A nanobody against a Micrococcales GCN5 family acetyltransferase

The starting design was a 118-residue nanobody that sat against a GCN5 family acetyltransferase from Micrococcales, mainly through its CDR2 and CDR3 loops. All structures and binding outcomes here were computed, and none was measured in an experiment.

Target sequence: MAEPQPHDQRLHLHPVSPDDWESHRDVRLAMLQDAPDAFWFTYADEAAYDEADWRERIEGAWLVQARDASGVLGSAGLGSHWEPERATTATLFGMYVAPQARGRGVGEALVRAVLEHARRLGKSEVVLEVTSSNTAAETLYARCGFVRSGAVHDHPRRPDLREIEMVHRL

Starting nanobody: QVQLQESGGGLVQAGGSLRLSCAASAAIFSSLDFGWYRQAPGKERAAAAAARGKRRTYAADSVKGRFTISRDNAKNTVYLQMNSLKPEDTAVYYCAAAHFPGDRPRYWGQGTQVTVSS

A model of the two together, with the target as the first chain:
């Protein structure tokens, strides 16, 4: 049992429900502000979404937040890949750790929560894509057991960058 | 795997209209979100329009009111209706797709050229 502490800095993982739409919106907007080139839509686009939009987004995948007493520290998502030949593959996406929460194991906790959920769903593997310039994220994923699959795709906005597929077998 | 193929580009006079098509592989079309990006000469590729969720669409401010994205699930095809075209709309237009709402685009077409003359 851990020694009692005078202030609560323990991480916990919170599966996101549609009723959490405000906290999900806030994390998503912070993510778009921090990494605007990585995504389909801009901060301004998504800031205009209403409650119904956010609830629909949450219902489209399994989402999890890392939290402590200060609030939400980061988030990640798991989507099931439904292609008939890939029915047991799932995708980790939407990985974000707030700058002030970095260096605290938040990213690893989120990845491991996603992997555990994929196991509960009976998935055989989890895949993700990491930008070729993001060595810190790749190092994190490798520490969590991901390896490059050999597949590489174009970056959505930067022709000088690639998206590298990594895989974790369950 | 998802394969995307754009068509319908070409030369059009300012004030005119074009409709772009994006044919997608049949197996998973109904489960995808789609968008159109464009890349003008000397500029980075930027979003022009996107379908957000089941019912909602987005258009960039520069094309709002002029461009409309739609989809036909029976034909596995996404469209971009482009009205009131301006010379600054000249670009290569790319269809893109994502597996999950809020995910980044994972699949890209090869692009179709749209040229708007004055």
């Amino acid at each position: 049992m851990a020694e009692p502490q005078p202030h609560d800095q323990r991480l916990h993982l919170h599966p996101v429900s549609p009723d959490d739409w405000e906290s999900h919106r806030d994390v998503r907007l912070a993510m778009l502000q921090d990494a605007p080139d990585a995504f389909w839509f801009t901060y301004a686009d998504e800031a205009a979404y209403d409650e119904a939009d956010w609830r629909e987004r949450i219902e489209g995948a399994w989402l999890v937040q890392a939290r402590d007493a200060s609030g939400v520290l980061g988030s990640a998502g798991l989507g099931s890949h439904w292609e008939p030949e890939r029915a047991t593959t799932a995708t980790l996406f939407g990985m974000y750790v707030a700058p002030q929460a970095r260096g605290r194991g938040v990213g690893e906790a989120l990845v491991r929560a996603v992997l555990e959920h994929a196991r509960r769903l009976g998935k055989s593997e989890v895949v993700l894509e990491v930008t070729s310039s993001n060595t810190a994220a790749e190092t994190l994923y490798a520490r969590c057991g991901f390896v490059r699959s050999g597949a590489v795709h174009d970056h959505p906005r930067r022709p000088d960058l690639r998206e590298i597929e990594m895989v974790h077998r369950l | 795997q998802v394969q995307l193929q754009e068509s319908g580009g070409g030369l059009v006079q300012a004030g005119g209209s074009l409709r772009l098509s994006c044919a997608a592989s049949a197996a998973i079309f109904s489960s995808l979100d789609f968008g159109w990006y464009r890349q003008a000469p000397g500029k980075e590729r930027a979003a022009a329009a996107a379908a957000r969720g089941k019912r909602r669409t987005y258009a960039a401010d520069s094309v709002k009111g002029r461009f409309t994205i739609s989809r036909d699930n029976a034909k596995n095809t996404v469209y971009l209706q482009m009205n009131s075209l301006k010379p600054e709309d000249t670009a290569v237009y790319y269809c893109a797709a994502a597996h999950f709402p809020g995910d980044r685009p994972r699949y890209w077409g090869q692009g179709t050229q749209v040229t708007v003359s004055s």

Numbering runs sequentially along each chain and follows no antibody scheme. In CDR3, F100 lay against the target's G79, S80, T91 and F93, while R104 and R106 formed salt bridges with target E163 and E129, respectively. In CDR2, R56 paired with target D50 and D53. Several binder residues, including Y37, A50 and P105, gathered around the target's W40. Each candidate was built on the incumbent, the best design up to that point, and compared with it.

The first candidate, F to Y at position 100, seemed to hurt predicted binding. The phenylalanine had rested on the strand surface around target G79 and F93, and the variant could not be placed reliably. Tyrosine adds only a hydroxyl, so I suspect that surface had little room for an extra polar group.

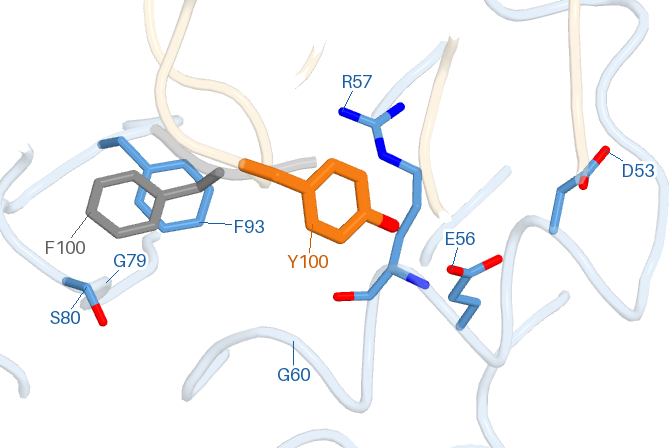
F to Y at binder position 100, with the old side chain in gray, the new one in orange, and target residues including G79, S80 and F93 in blue. Here and below, any dashes link polar atoms that lie close in one sampled model; the discussion ignores those that don't recur across predictions.

The short version for R to H at position 104 was a prediction of worse binding. Arginine had leaned on target F39 while pairing with E163. No dependable pose emerged, but histidine is shorter and mostly neutral, and would probably struggle to do both jobs.

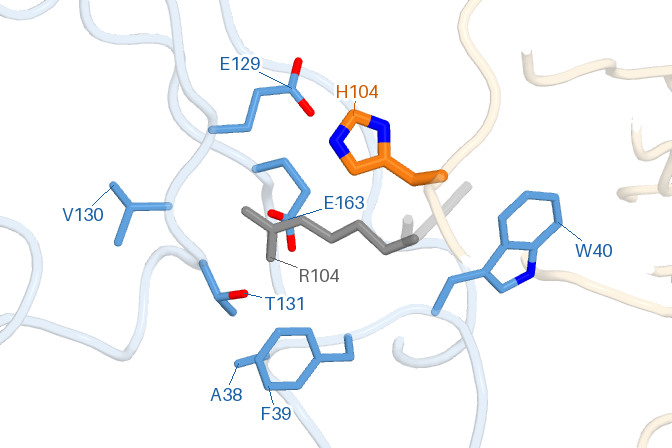
R to H at binder position 104, with target residues including F39, E129 and E163.

Next, R to T at position 106 lowered predicted binding. The arginine had both lain against target E129 and paired with its charge. The variant's placement was uncertain, though a side chain as small as threonine plausibly left that surface uncovered.

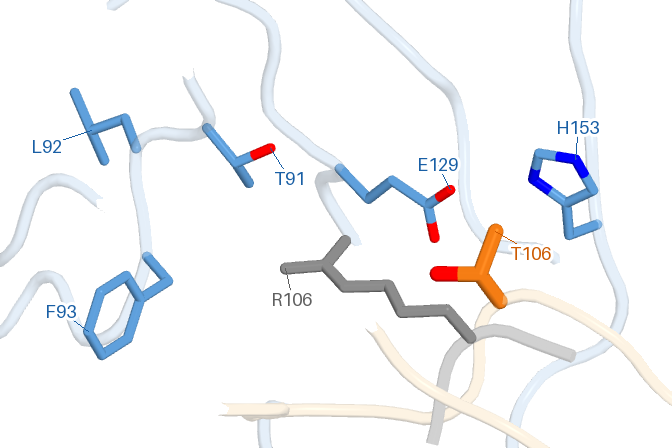
R to T at binder position 106, with target residues including T91, F93 and E129.

As I read the prediction, F to S at position 100 with R to S at position 104 was a loss for binding. This removed both the ring against target F93 and the charge facing E163, and no clear pose resulted. Serine can replace neither, though I could not divide the cost between the two substitutions.

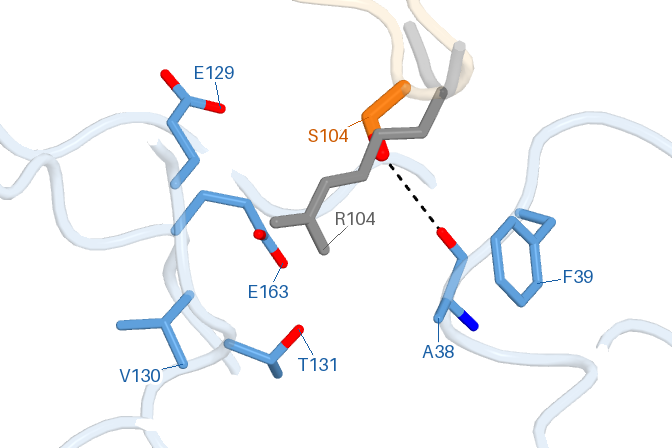
R to S at binder position 104, with target residues including F39 and E163.

When the binder took on R to T at position 56, the result was a predicted loss of binding. Arginine had bridged target D50 and D53, an acidic patch well suited to a long, positive side chain. Threonine presumably lacked the reach and charge, although its contacts could not be established.

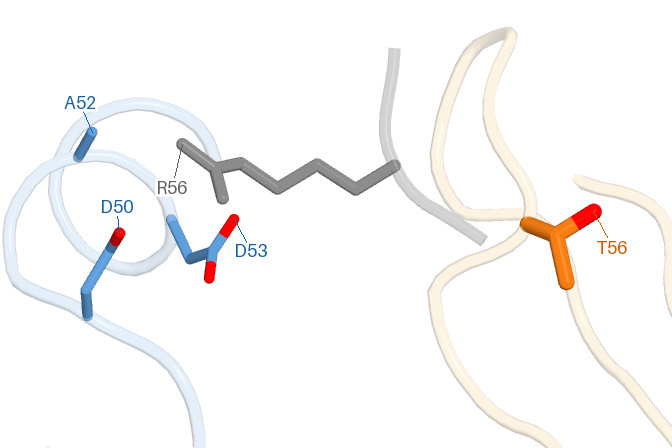
R to T at binder position 56, overlaid on the earlier design's pose, with target D50, A52 and D53.

Combining D to P at position 103 with R to H at position 104 appeared to hurt computed binding. The binder's D103 had touched target F93, and its R104 had paired with E163. The variant found no convincing pose. Proline may have constrained the loop, but the histidine had already been unfavorable alone and could account for the result.

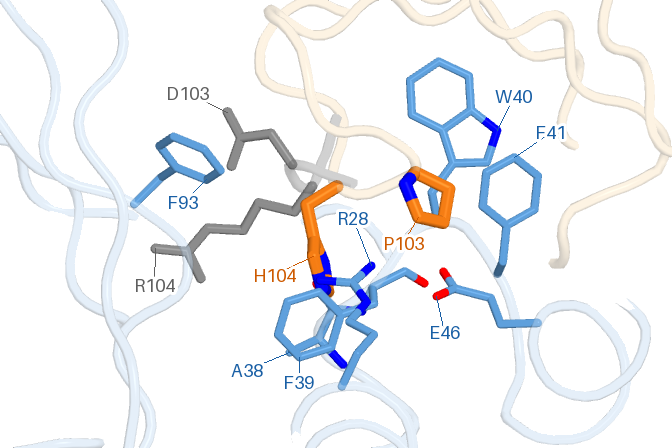
D to P at binder position 103 and R to H at 104, overlaid on the earlier design's pose, with target residues including F39, W40 and F93.

For K to N at position 54, the short answer was that predicted binding got worse. Lysine had hydrogen-bonded to target E56 through its backbone, which asparagine could in principle also do. With the variant's pose unresolved, the contacts did not explain the loss.

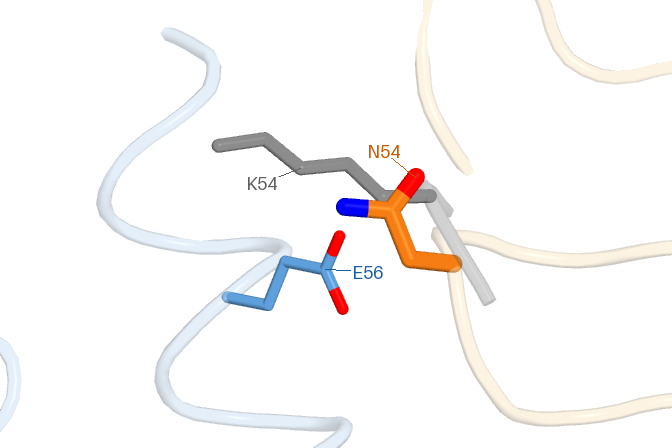
K to N at binder position 54, with target E56.

In the next candidate, S to T at position 31 and R to Y at position 106 kept predicted binding about steady. The CDR1 serine had made no consistent contact, whereas R106 had paired with target E129. Neither new side chain could be placed with confidence. Perhaps tyrosine supplied bulk that threonine at 106 had lacked, or perhaps the substitution at 31 compensated. The starting design remained the incumbent.

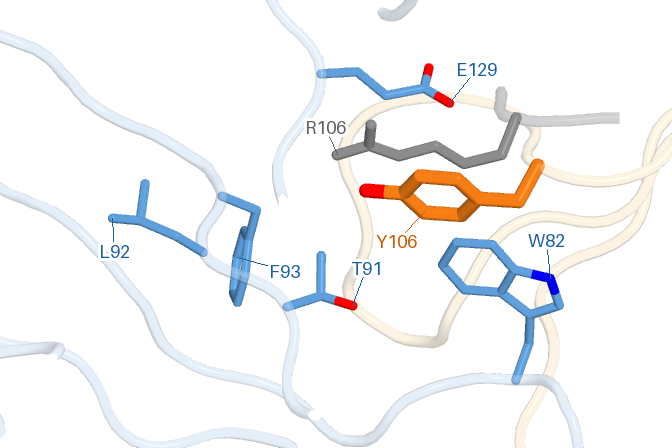
R to Y at binder position 106, with target residues including W82, F93 and E129.

The way I saw it, F to Y at position 34 was a gain for predicted binding, and this candidate became the incumbent. Both rings only grazed target W40. Elsewhere, the binder's A50, R56 and Y58 lost their packing against target F41, D53 and D45, respectively. The contacts offered no clear reason for the gain.

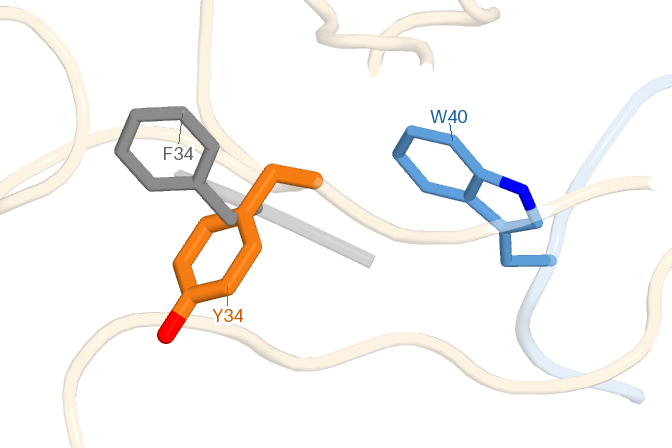
F to Y at binder position 34, with target W40.

With Y34 carried forward, giving the binder Y to G at position 58 and D to Q at position 103 resulted in a large predicted loss of binding. In the incumbent, Y58 lay against target W40 and F41, and D103 against F93. The variant had no trustworthy pose. Stripping a ring from an aromatic cluster seemed a plausible cause, but neither substitution was tested alone.

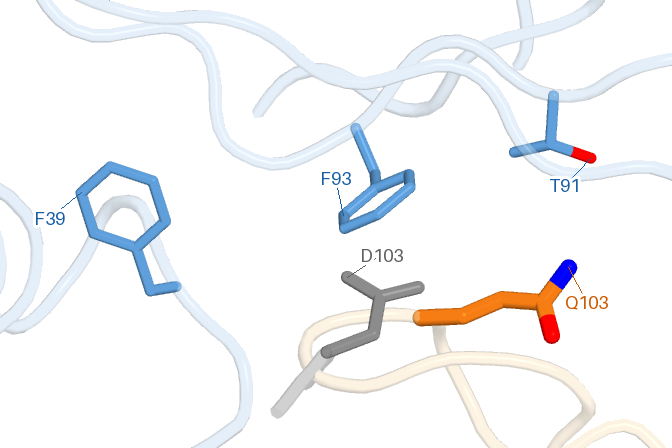
D to Q at binder position 103, with target F39, T91 and F93.

The substitution of R to T at position 56, now on the Y34 background, seemed to hurt predicted binding badly. Here the arginine had lain along target Y49 and formed a salt bridge with D53. Threonine again gave no settled pose, consistent with a need for length and positive charge.

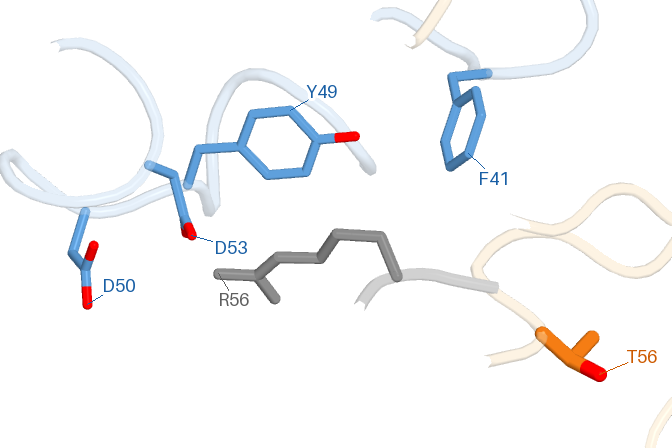
R to T at binder position 56, overlaid on the earlier design's pose, with target F41, Y49, D50 and D53.

In short, R to L at position 56 with P to L at position 105 was predicted to worsen binding. The binder adopted a different pose, in which L56 had no steady partner in place of target Y49 and D53, and L105 met target W82 where proline had met W40. Either the lost charge or an altered CDR3 shape could have driven the shift.

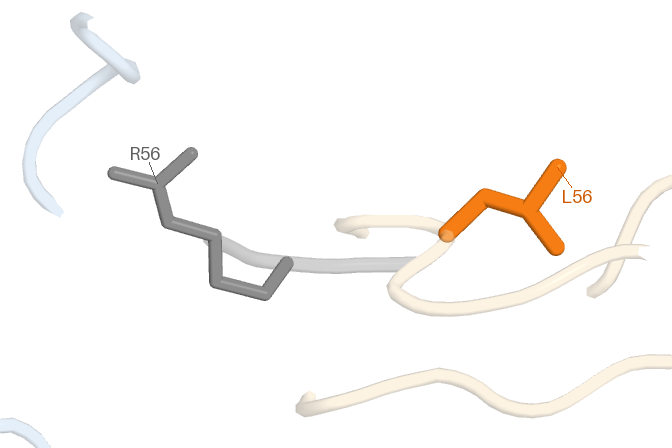
R to L at binder position 56, with the old binder overlaid on the new pose and no target residue near enough to draw.

Together, G to T at position 35 and R to E at position 56 sharply lowered predicted binding. The glycine had only brushed target W40, while the arginine had paired with D53. The variant could not be positioned reliably. Glutamate would be expected to repel the acidic patch, though added bulk at 35 may also have mattered.

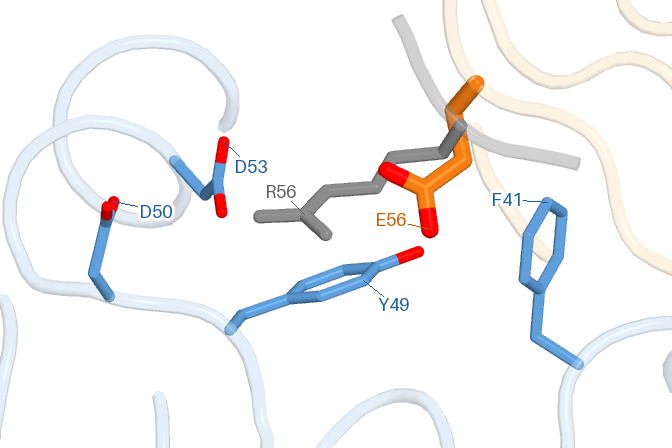
R to E at binder position 56, overlaid on the earlier design's pose, with target F41, Y49, D50 and D53.

To my eye, L to I at position 32 with K to T at position 54 was a large gain for predicted binding, and both passed into the new incumbent. In the Y34 design, K54 had no lasting contact. T54 nestled against target E56 and hydrogen-bonded to it through both backbone and side chain, as suits a short hydroxyl-bearing residue beside a carboxylate. I32, meanwhile, gave up the leucine's contact with target W82.

Elsewhere, the binder's D33 gained a salt bridge with target R57, and its R55 and R56 gained packing against A52 and D53. Binder R52 no longer sat near the like charge of target R57, while A50 and Y58 lost contact with target W40 and F41, respectively. Better polar pairing probably outweighed the lost packing, but neither substitution could take the credit alone.

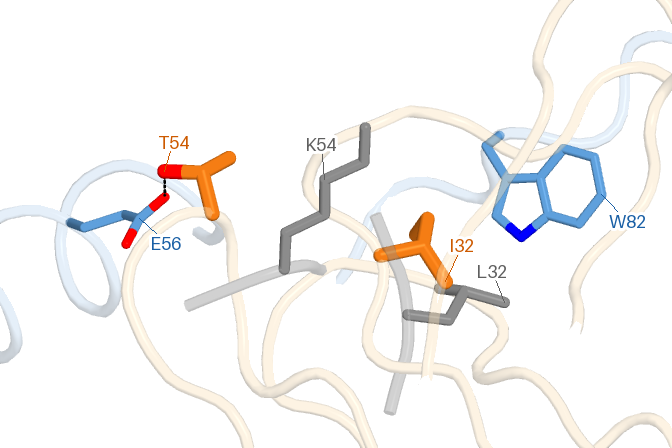
L to I at binder position 32 and K to T at 54, with target E56 and W82.

Once that incumbent took on T to F at position 54, the result was a large predicted loss of binding. Phenylalanine kept the backbone hydrogen bond and the packing with target E56, but lost the side-chain hydrogen bond. Binder R55 also left target A52, and new packing against target P156, W40 and Y49 did not compensate. I inferred that threonine's hydroxyl, its small size or both mattered here.

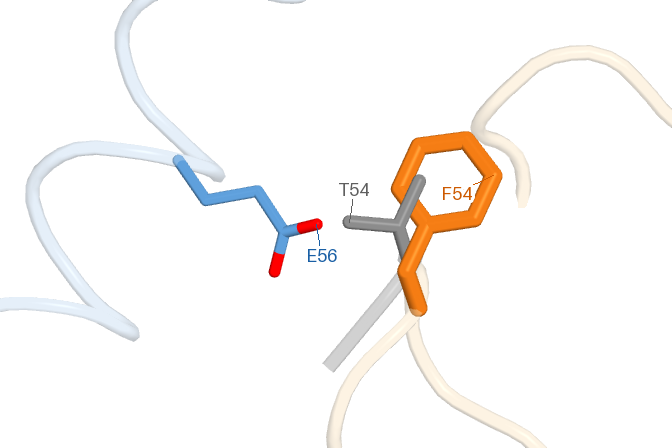
T to F at binder position 54, with target E56.

The best design overall carried L to I at position 32, F to Y at position 34 and K to T at position 54. It was predicted to bind far better than the start, with moderate confidence in its modelled interface.

Final nanobody: QVQLQESGGGLVQAGGSLRLSCAASAAIFSSIDYGWYRQAPGKERAAAAAARGTRRTYAADSVKGRFTISRDNAKNTVYLQMNSLKPEDTAVYYCAAAHFPGDRPRYWGQGTQVTVSS

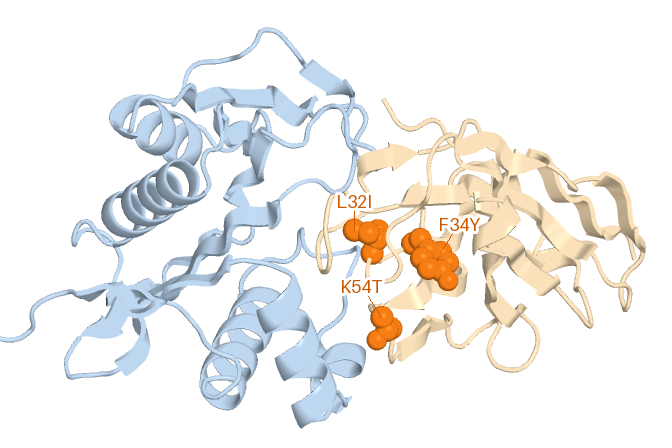
The whole final complex, with the target in pale blue, the binder in pale orange, and side chains that differ from the start as orange spheres.

For this target, the predictions favored a CDR2 that complemented the acidic stretch from D45 to E56. That meant threonine at binder position 54 facing E56, and arginines at 52, 55 and 56 pairing with D45, D50 and D53. In CDR1 they favored tyrosine at 34, for reasons the contacts left open, and the final model paired D33 with target R57. In CDR3 they favored phenylalanine at 100 against target G79, T91 and F93, arginine at 104 for E163, and a large residue at 106, where arginine paired with E129. The binder's Y37, P105 and W108 covered target W40.

The predictions argued against asparagine or phenylalanine at 54, tyrosine at 100, histidine at 104 and threonine at 106, and more tentatively against removing the ring at 58. Their most repeated warning concerned position 56, where every candidate that gave up the arginine was predicted to bind less well.